User: The target is a nuclear transport factor 2 family protein from Rhodobacterales. Its site combines strands, helices and loops, with both hydrophobic and charged side chains.

Target: MLAADILQKFVDEMGEAVMRERFDDYRAGVRLPLDILTSVASLTVSTVEDLRGGFDDFTEMLRNRSVTDMIRVVMDAGFESPDCVVGIYETNLLSGDQHVVPPFYSKMWLCRSGDAWQATKIHNTTQDHRWPMLLSRVNPVQWPPKELIQ

Starting minibinder: MTLKYKVKGYTVEVSEDLNFSSVVILGYLYIKYGEDLMPEEVKEMIKKYEEENGLDYEEFKEEAKEQFLLLFL

Structure prediction before any mutation:
Amino acid sequence: MLAADILQKFVDEMGEAVMRERFDDYRAGVRLPLDILTSVASLTVSTVEDLRGGFDDFTEMLRNRSVTDMIRVVMDAGFESPDCVVGIYETNLLSGDQHVVPPFYSKMWLCRSGDAWQATKIHNTTQDHRWPMLLSRVNPVQWPPKELIQ
Amino acid sequence: MTLKYKVKGYTVEVSEDLNFSSVVILGYLYIKYGEDLMPEEVKEMIKKYEEENGLDYEEFKEEAKEQFLLLFL
């Protein structure tokens, strides 16, 4: 199986877990501690309680914005080792056929756990000291930012 | 070289000085879990954020929440 297929399947399943508000499915795809990075900072989530808190708040936000679909598109992926997939993906948050925010890009590290894959690290993009979702005040990103491409 | 903050079970490391990206993360966490515990340097950077983006504090809180939550995707 190609690394891109592994990552695409993973982000589709995690997106479904989020959209169906199924924390147990979302939790199963995360290996704690989860590291979330930007170019200038890192955040470590160490407990299931904190992961659930973020999940519940996030699913509420999606509901409040009338998000009906979360579509991820893998841009590139590769094996960093036999048990580690690294890739870049685009996230689209839609209300019907309209984006609620401009598409945004992330880099993710998956580690194998038996027959499953779990996220261990996510590197999210920023622009002009702000997160991609606020890019409605600037031009949309057309391709993954260079900060994500090694 | 790094600044390190711990809020509840979260650890946040900032590789250089505080900036708008990191203050969104730290602002949300402190507002949610202990606003009275927020360090003065974080408060100062939030005020800069508000001034440069034309926001008041309530608008900052909503913006920080939304930005932070997208980290979980």

Reply: Every structure and binding effect here is computed, not measured. Mutations belong to the binder, and the residues they contact belong to the target. Each candidate faces the incumbent, the best design so far.

User: What about p.Tyr49Gly/p.Leu73Gln?

Reply: Tyr49, in helix 2, grazes Arg130; terminal Leu73 lies against Phe58, Met70 and Phe104. Predicted binding is much stronger, making this the incumbent. Gly49 has no lasting contact, while Gln73 retains the packing and adds a side-chain hydrogen bond to Arg72. That bond may help, but the pose also shifts and either mutation could contribute.

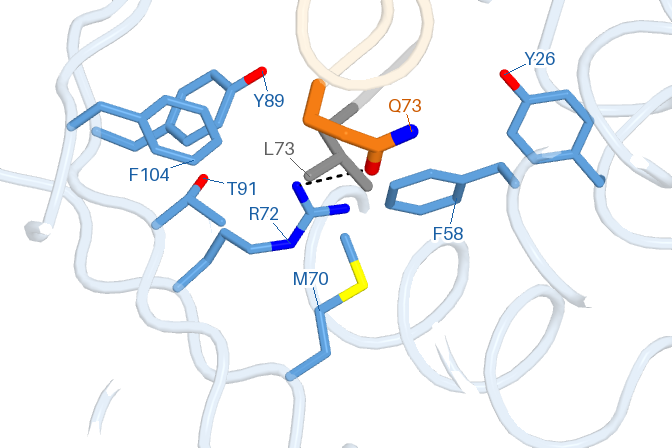
Binder p.Leu73Gln (old gray, new orange) with target Phe58, Met70, Arg72 and Phe104 (blue). These views use one predicted model apiece and draw its polar contacts as dashes; the discussion ignores those that don't recur across predictions.

User: And p.Tyr10Leu/p.Glu13Ala, in strand 2?

Reply: Tyr10 touches Leu43, Val45 and Asp50; Glu13 pairs backbones with Ser42. Predicted affinity decreases. Those contacts persist, but leucine cannot make tyrosine's hydrogen bond to the Asp50 backbone, a possible cause.

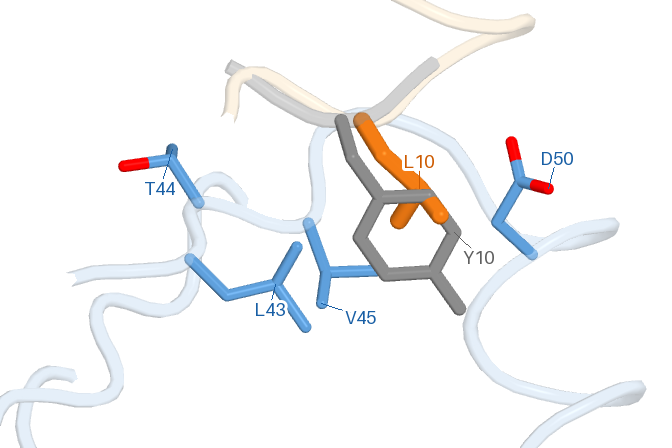
Binder p.Tyr10Leu with target Leu43, Val45 and Asp50.

User: How does p.Ser15Asn/p.Phe68Arg fare?

Reply: Ser15 brushes Val40; Phe68, in helix 3, rests on Leu43. The predicted loss is large. The pose shifts, Asn15 pairs backbones with Val40, and Arg68 salt-bridges Asp57. New polar bonds apparently cannot replace hydrophobic packing.

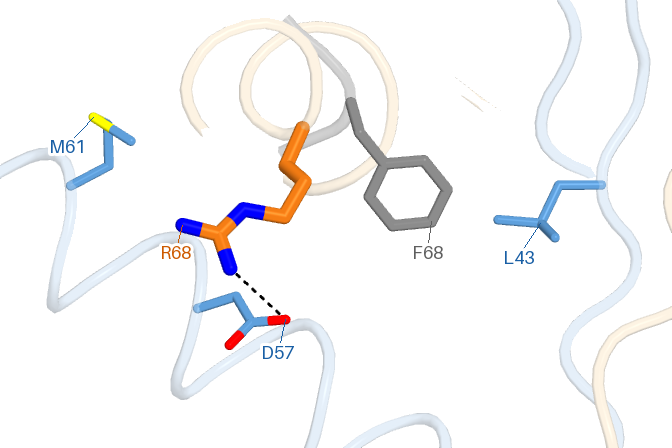
Binder p.Phe68Arg with target Leu43, Asp57 and Met61.

User: What does p.Gln73Leu do alone?

Reply: Gln73 hydrogen-bonds to Arg72 and, through its backbone, Tyr89 and Ser106. The reversion is predicted to be strongly deleterious. Leu73 makes only glancing contacts, suggesting that glutamine's amide anchors the terminus.

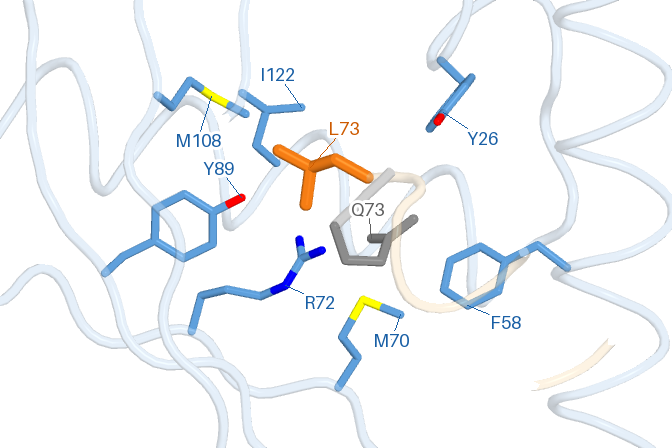
Binder p.Gln73Leu with target Phe58, Arg72 and Tyr89.

User: And p.Thr11Ser/p.Phe68Leu?

Reply: Thr11 pairs backbones with Thr44; Phe68 meets Leu43. This is a far poorer predicted binder. Ser11 keeps the pairing, but Leu68 hardly reaches Leu43. Lost bulk or serine's lower strand preference could be responsible.

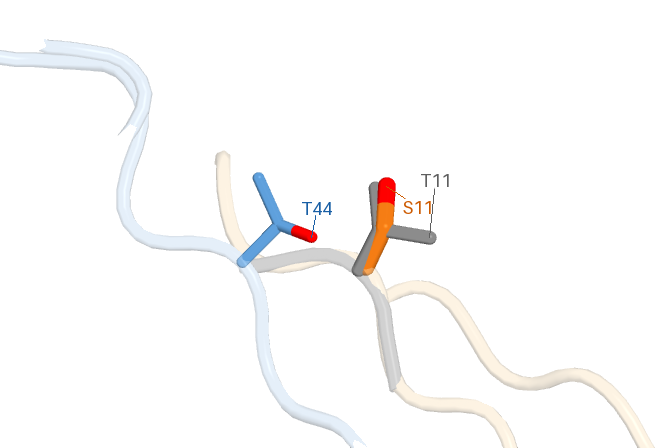
Binder p.Thr11Ser with target Thr44.

User: What about p.Phe72Val/p.Gln73Ile?

Reply: Phe72 contacts Leu34, Ile36 and Val45; Gln73 bonds to Arg72. Predicted affinity decreases sharply. Val72 moves to Phe58, while Ile73 meets Met14, Tyr26, Leu34 and Met108. This rearrangement probably compensates poorly for losing both ring and amide.

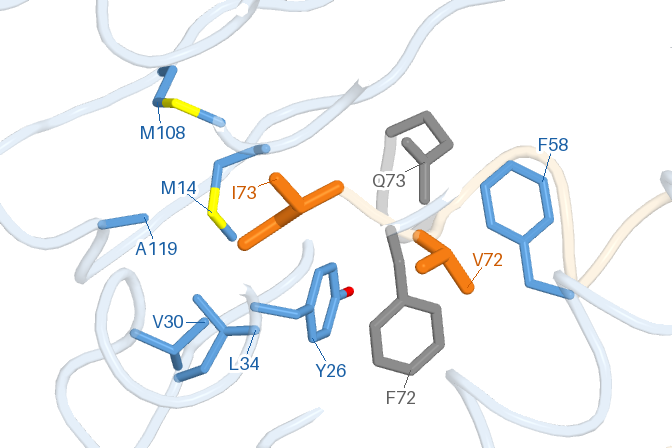
Binder p.Phe72Val/p.Gln73Ile with target Tyr26, Leu34 and Phe58.

User: And p.Ser21Gln/p.Ile25Leu, in helix 1?

Reply: Both original residues touch Gln127. Predicted binding is much weaker. Gln21 hydrogen-bonds to Thr38 and Thr126, and Leu25 meets Leu43, so the new shapes may seat the helix less well.

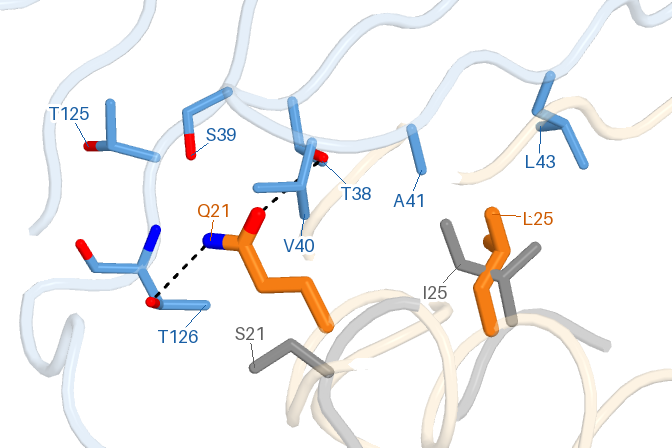
Binder p.Ser21Gln/p.Ile25Leu with target Thr38, Leu43 and Thr126.

User: What about neighboring p.Ser22Asn?

Reply: Ser22 skims Val40. The mutation is predicted to be neutral and is not kept. Asn22 contacts Val40 more fully, apparently adding little.

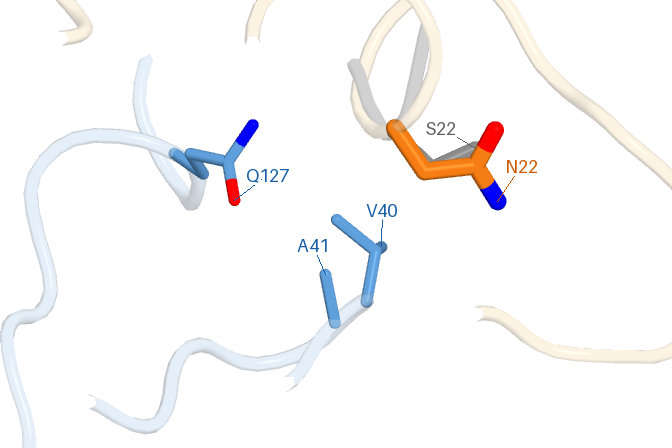
Binder p.Ser22Asn with target Val40, Ala41 and Gln127.

User: And p.Phe72Met?

Reply: Phe72 sits against Leu34, Ile36 and Val45. Predicted affinity is about unchanged, and the incumbent stays. Met72 retains only Ile36, yet a long hydrophobic side chain seems an adequate substitute.

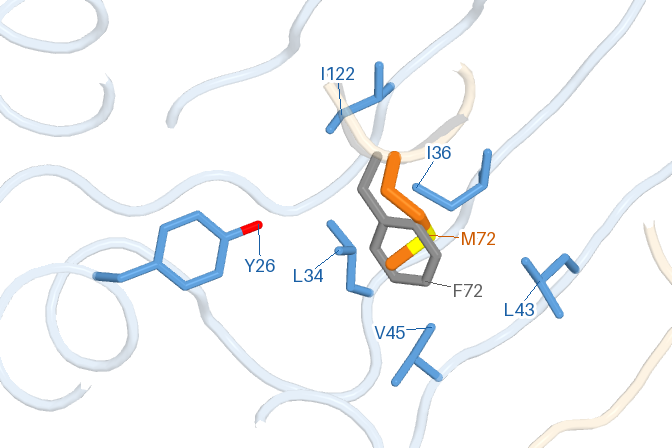
Binder p.Phe72Met with target Leu34, Ile36 and Val45.

User: How about p.Leu70Val/p.Leu71Ala, in helix 3?

Reply: Leu70 contacts Val101, Phe104 and Thr126; Leu71 contacts Asn124 and Gln127. A large predicted loss follows. Val70 packs against Phe104 alone and Ala71 scarcely reaches anything, so the smaller residues probably underfill the site.

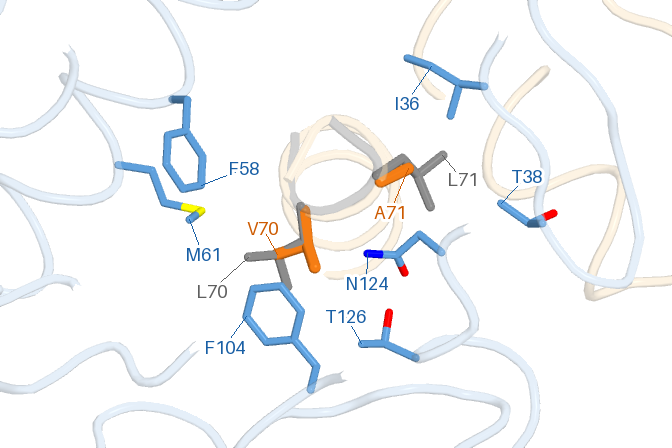
Binder p.Leu70Val/p.Leu71Ala with target Phe104, Asn124 and Thr126.

User: And p.Val12Leu/p.Leu70Asn?

Reply: Val12 grazes Ser42 and Leu43; Leu70 supplements its packing with a backbone bond to Asn124. Predicted binding is far weaker. Leu12 gains Leu43 packing, while Asn70 touches Phe104 and Leu135 without that bond. Placing an amide among hydrophobic neighbors is probably costly.

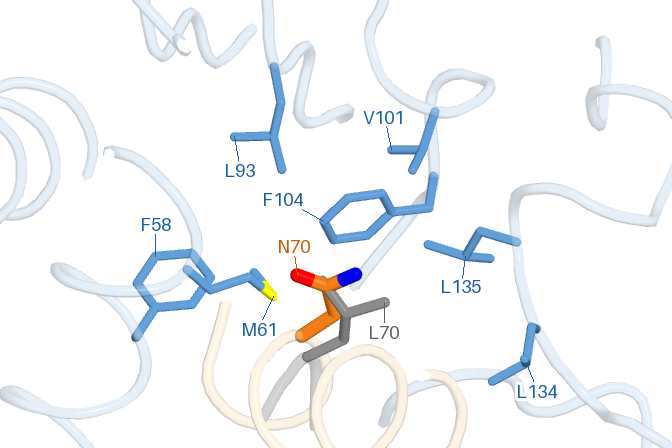
Binder p.Leu70Asn with target Val101, Phe104 and Leu135.

User: What about p.Gln67Arg/p.Gln73Leu?

Reply: Gln67 brushes Thr126, Met133 and Leu134; Gln73 bonds to Arg72. This is a poorer predicted binder. Leu73 trades that bond for hydrophobic neighbors including Leu34. Arg67 hydrogen-bonds to the Met133 backbone, perhaps softening the loss.

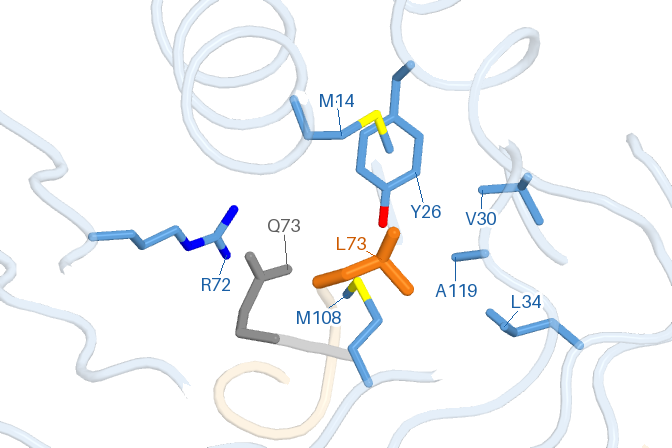
Binder p.Gln73Leu with target Tyr26, Leu34 and Arg72.

User: And p.Gln67Ser/p.Leu70Glu?

Reply: Gln67 lies loosely by Met133; Leu70 nestles against Val101 and Phe104. The pair is predicted to be strongly deleterious. No reliable pose emerges, so a penalty for burying glutamate's charge is only a guess.

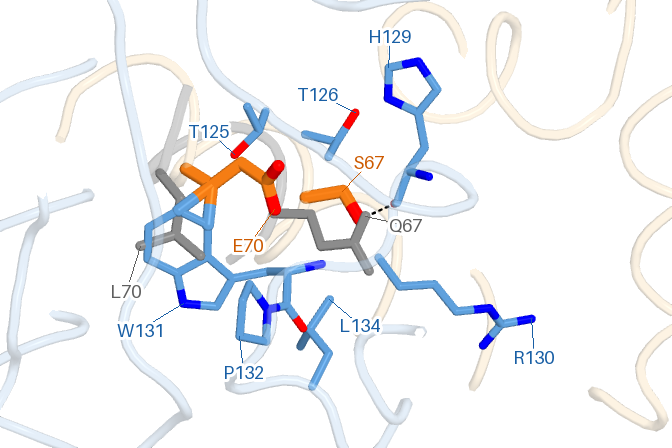
Binder p.Gln67Ser/p.Leu70Glu with target Thr126, Trp131 and Leu134.

User: How does p.Leu55Met/p.Lys65Tyr fare?

Reply: Loop residue Leu55 has no stable partner; Lys65 touches Asp57. Predicted affinity decreases. Met55 reaches Met133, and Tyr65 contacts Met61 and bonds to the Asp57 backbone. Losing positive charge near Asp57 may outweigh these additions.

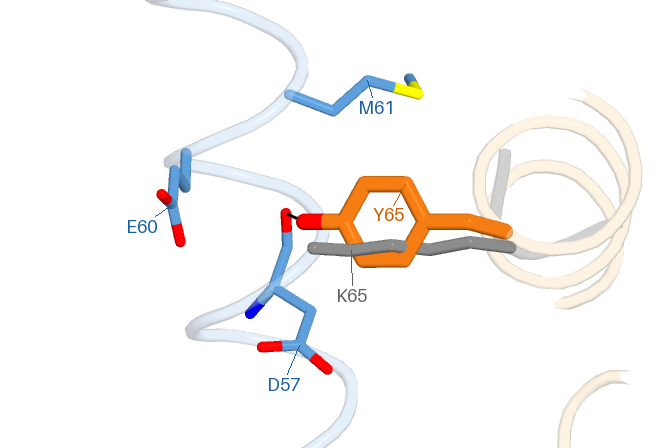
Binder p.Lys65Tyr with target Asp57, Glu60 and Met61.

User: And p.Val14Phe/p.Ala64Tyr?

Reply: Val14 skims Val40 and Ala41; Ala64 lacks a regular partner. Predicted binding is weaker. Phe14 rests on Ala41 and Tyr64 stays unengaged, which does not explain the result.

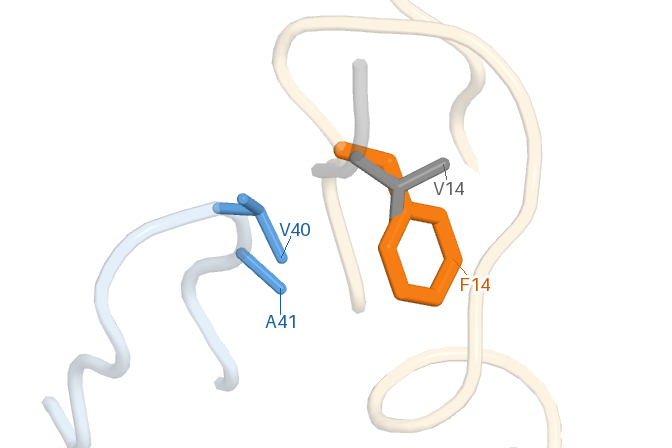
Binder p.Val14Phe with target Val40 and Ala41.

User: What about p.Glu66Met?

Reply: Glu66, in helix 3, touches Met61 and salt-bridges Arg65. The mutation is predicted to be beneficial and joins the incumbent. Met66 lies against Met61, Arg65, Val101 and Leu135, suggesting that this largely hydrophobic patch rewards packing over a salt bridge.

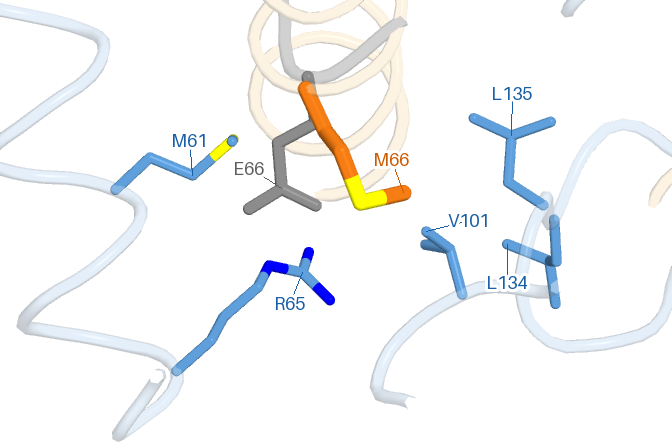
Binder p.Glu66Met with target Met61, Arg65, Val101 and Leu135.

User: And p.Asn19Pro/p.Gln67Glu?

Reply: Loop residue Asn19 grazes Val40; Gln67 now touches Leu135 and bonds to the Met133 backbone. The result is a predicted loss. Pro19 meets Val40, and Glu67 bonds to Gln127 instead. Proline's rigidity or glutamate's charge could be responsible.

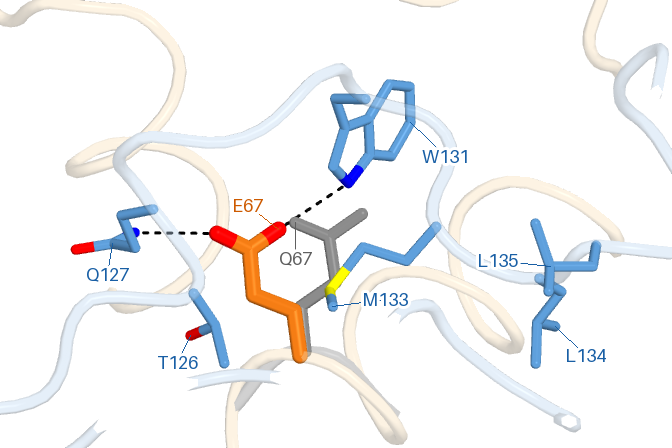
Binder p.Gln67Glu with target Gln127, Trp131 and Met133.

User: How about p.Leu3Lys/p.Lys8Arg?

Reply: Leu3, in strand 1, has no lasting contact; loop residue Lys8 touches Asp50. Predicted affinity increases, and both mutations are kept. Arg8 adds a salt bridge to Asp50 while Lys3 remains unengaged. The bridge is a plausible cause, though neither mutation is tested alone.

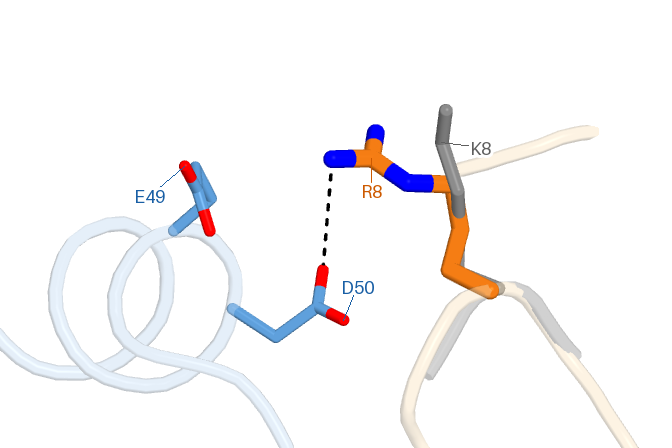
Binder p.Lys8Arg with target Glu49 and Asp50.

User: And p.Ser21Val/p.Gln67Glu?

Reply: Ser21 touches Val40 and bonds through its backbone to Gln127; Gln67 now rests on Trp131 and Met133. Predicted binding is much weaker. Val21 keeps both neighbors but loses the bond, and Glu67 moves to Leu134 and Leu135. Valine's low helix preference or charge beside hydrophobic residues may hurt.

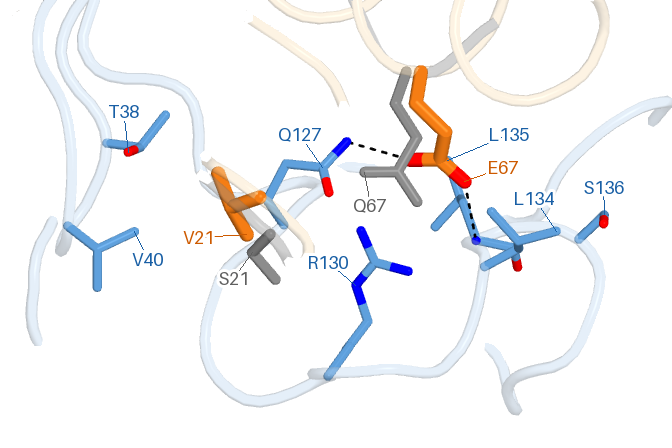
Binder p.Ser21Val/p.Gln67Glu with target Val40, Gln127, Leu134 and Leu135.

User: Which design is best overall?

Reply: The incumbent carrying p.Leu3Lys/p.Lys8Arg/p.Tyr49Gly/p.Glu66Met/p.Leu73Gln, a far better predicted binder than the start, with a confidently modelled interface.

Its sequence: MTKKYKVRGYTVEVSEDLNFSSVVILGYLYIKYGEDLMPEEVKEMIKKGEEENGLDYEEFKEEAKMQFLLLFQ

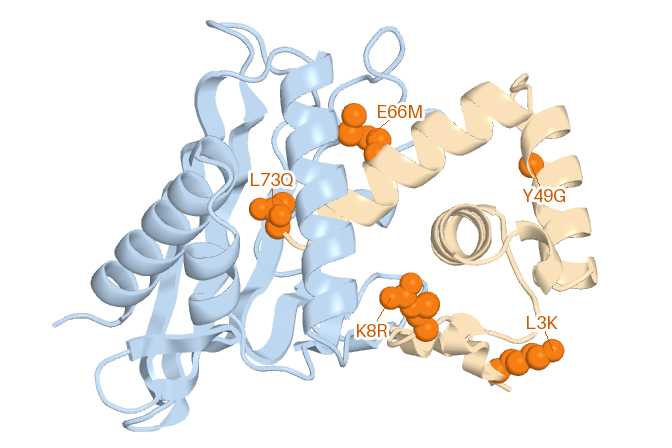
The whole complex, with the target pale blue, the binder pale orange and changed side chains as orange spheres.

User: What does this target want from a binder?

Reply: The predictions favor a hydrophobic face on helix 3 ending in a polar anchor. Single mutations support binder Gln73, bonded to target Arg72, and binder Met66, against target Met61 and Arg65. Binder position 72 accepts phenylalanine or methionine. Paired mutations suggest keeping binder Phe68, Leu70 and Leu71 bulky and nonpolar.

Elsewhere, the favored binder pairs strand 2 with target Ser42 and Thr44, offers Tyr10 and Arg8 to target Asp50, and keeps a small Ser21 beside target Gln127.

The predictions disfavor leucine or isoleucine at binder position 73. Less certainly, since the mutations come in pairs, they also disfavor glutamate at 67, larger residues at 21, and smaller or polar replacements at 68 and 70. Added contacts alone do not ensure a predicted gain.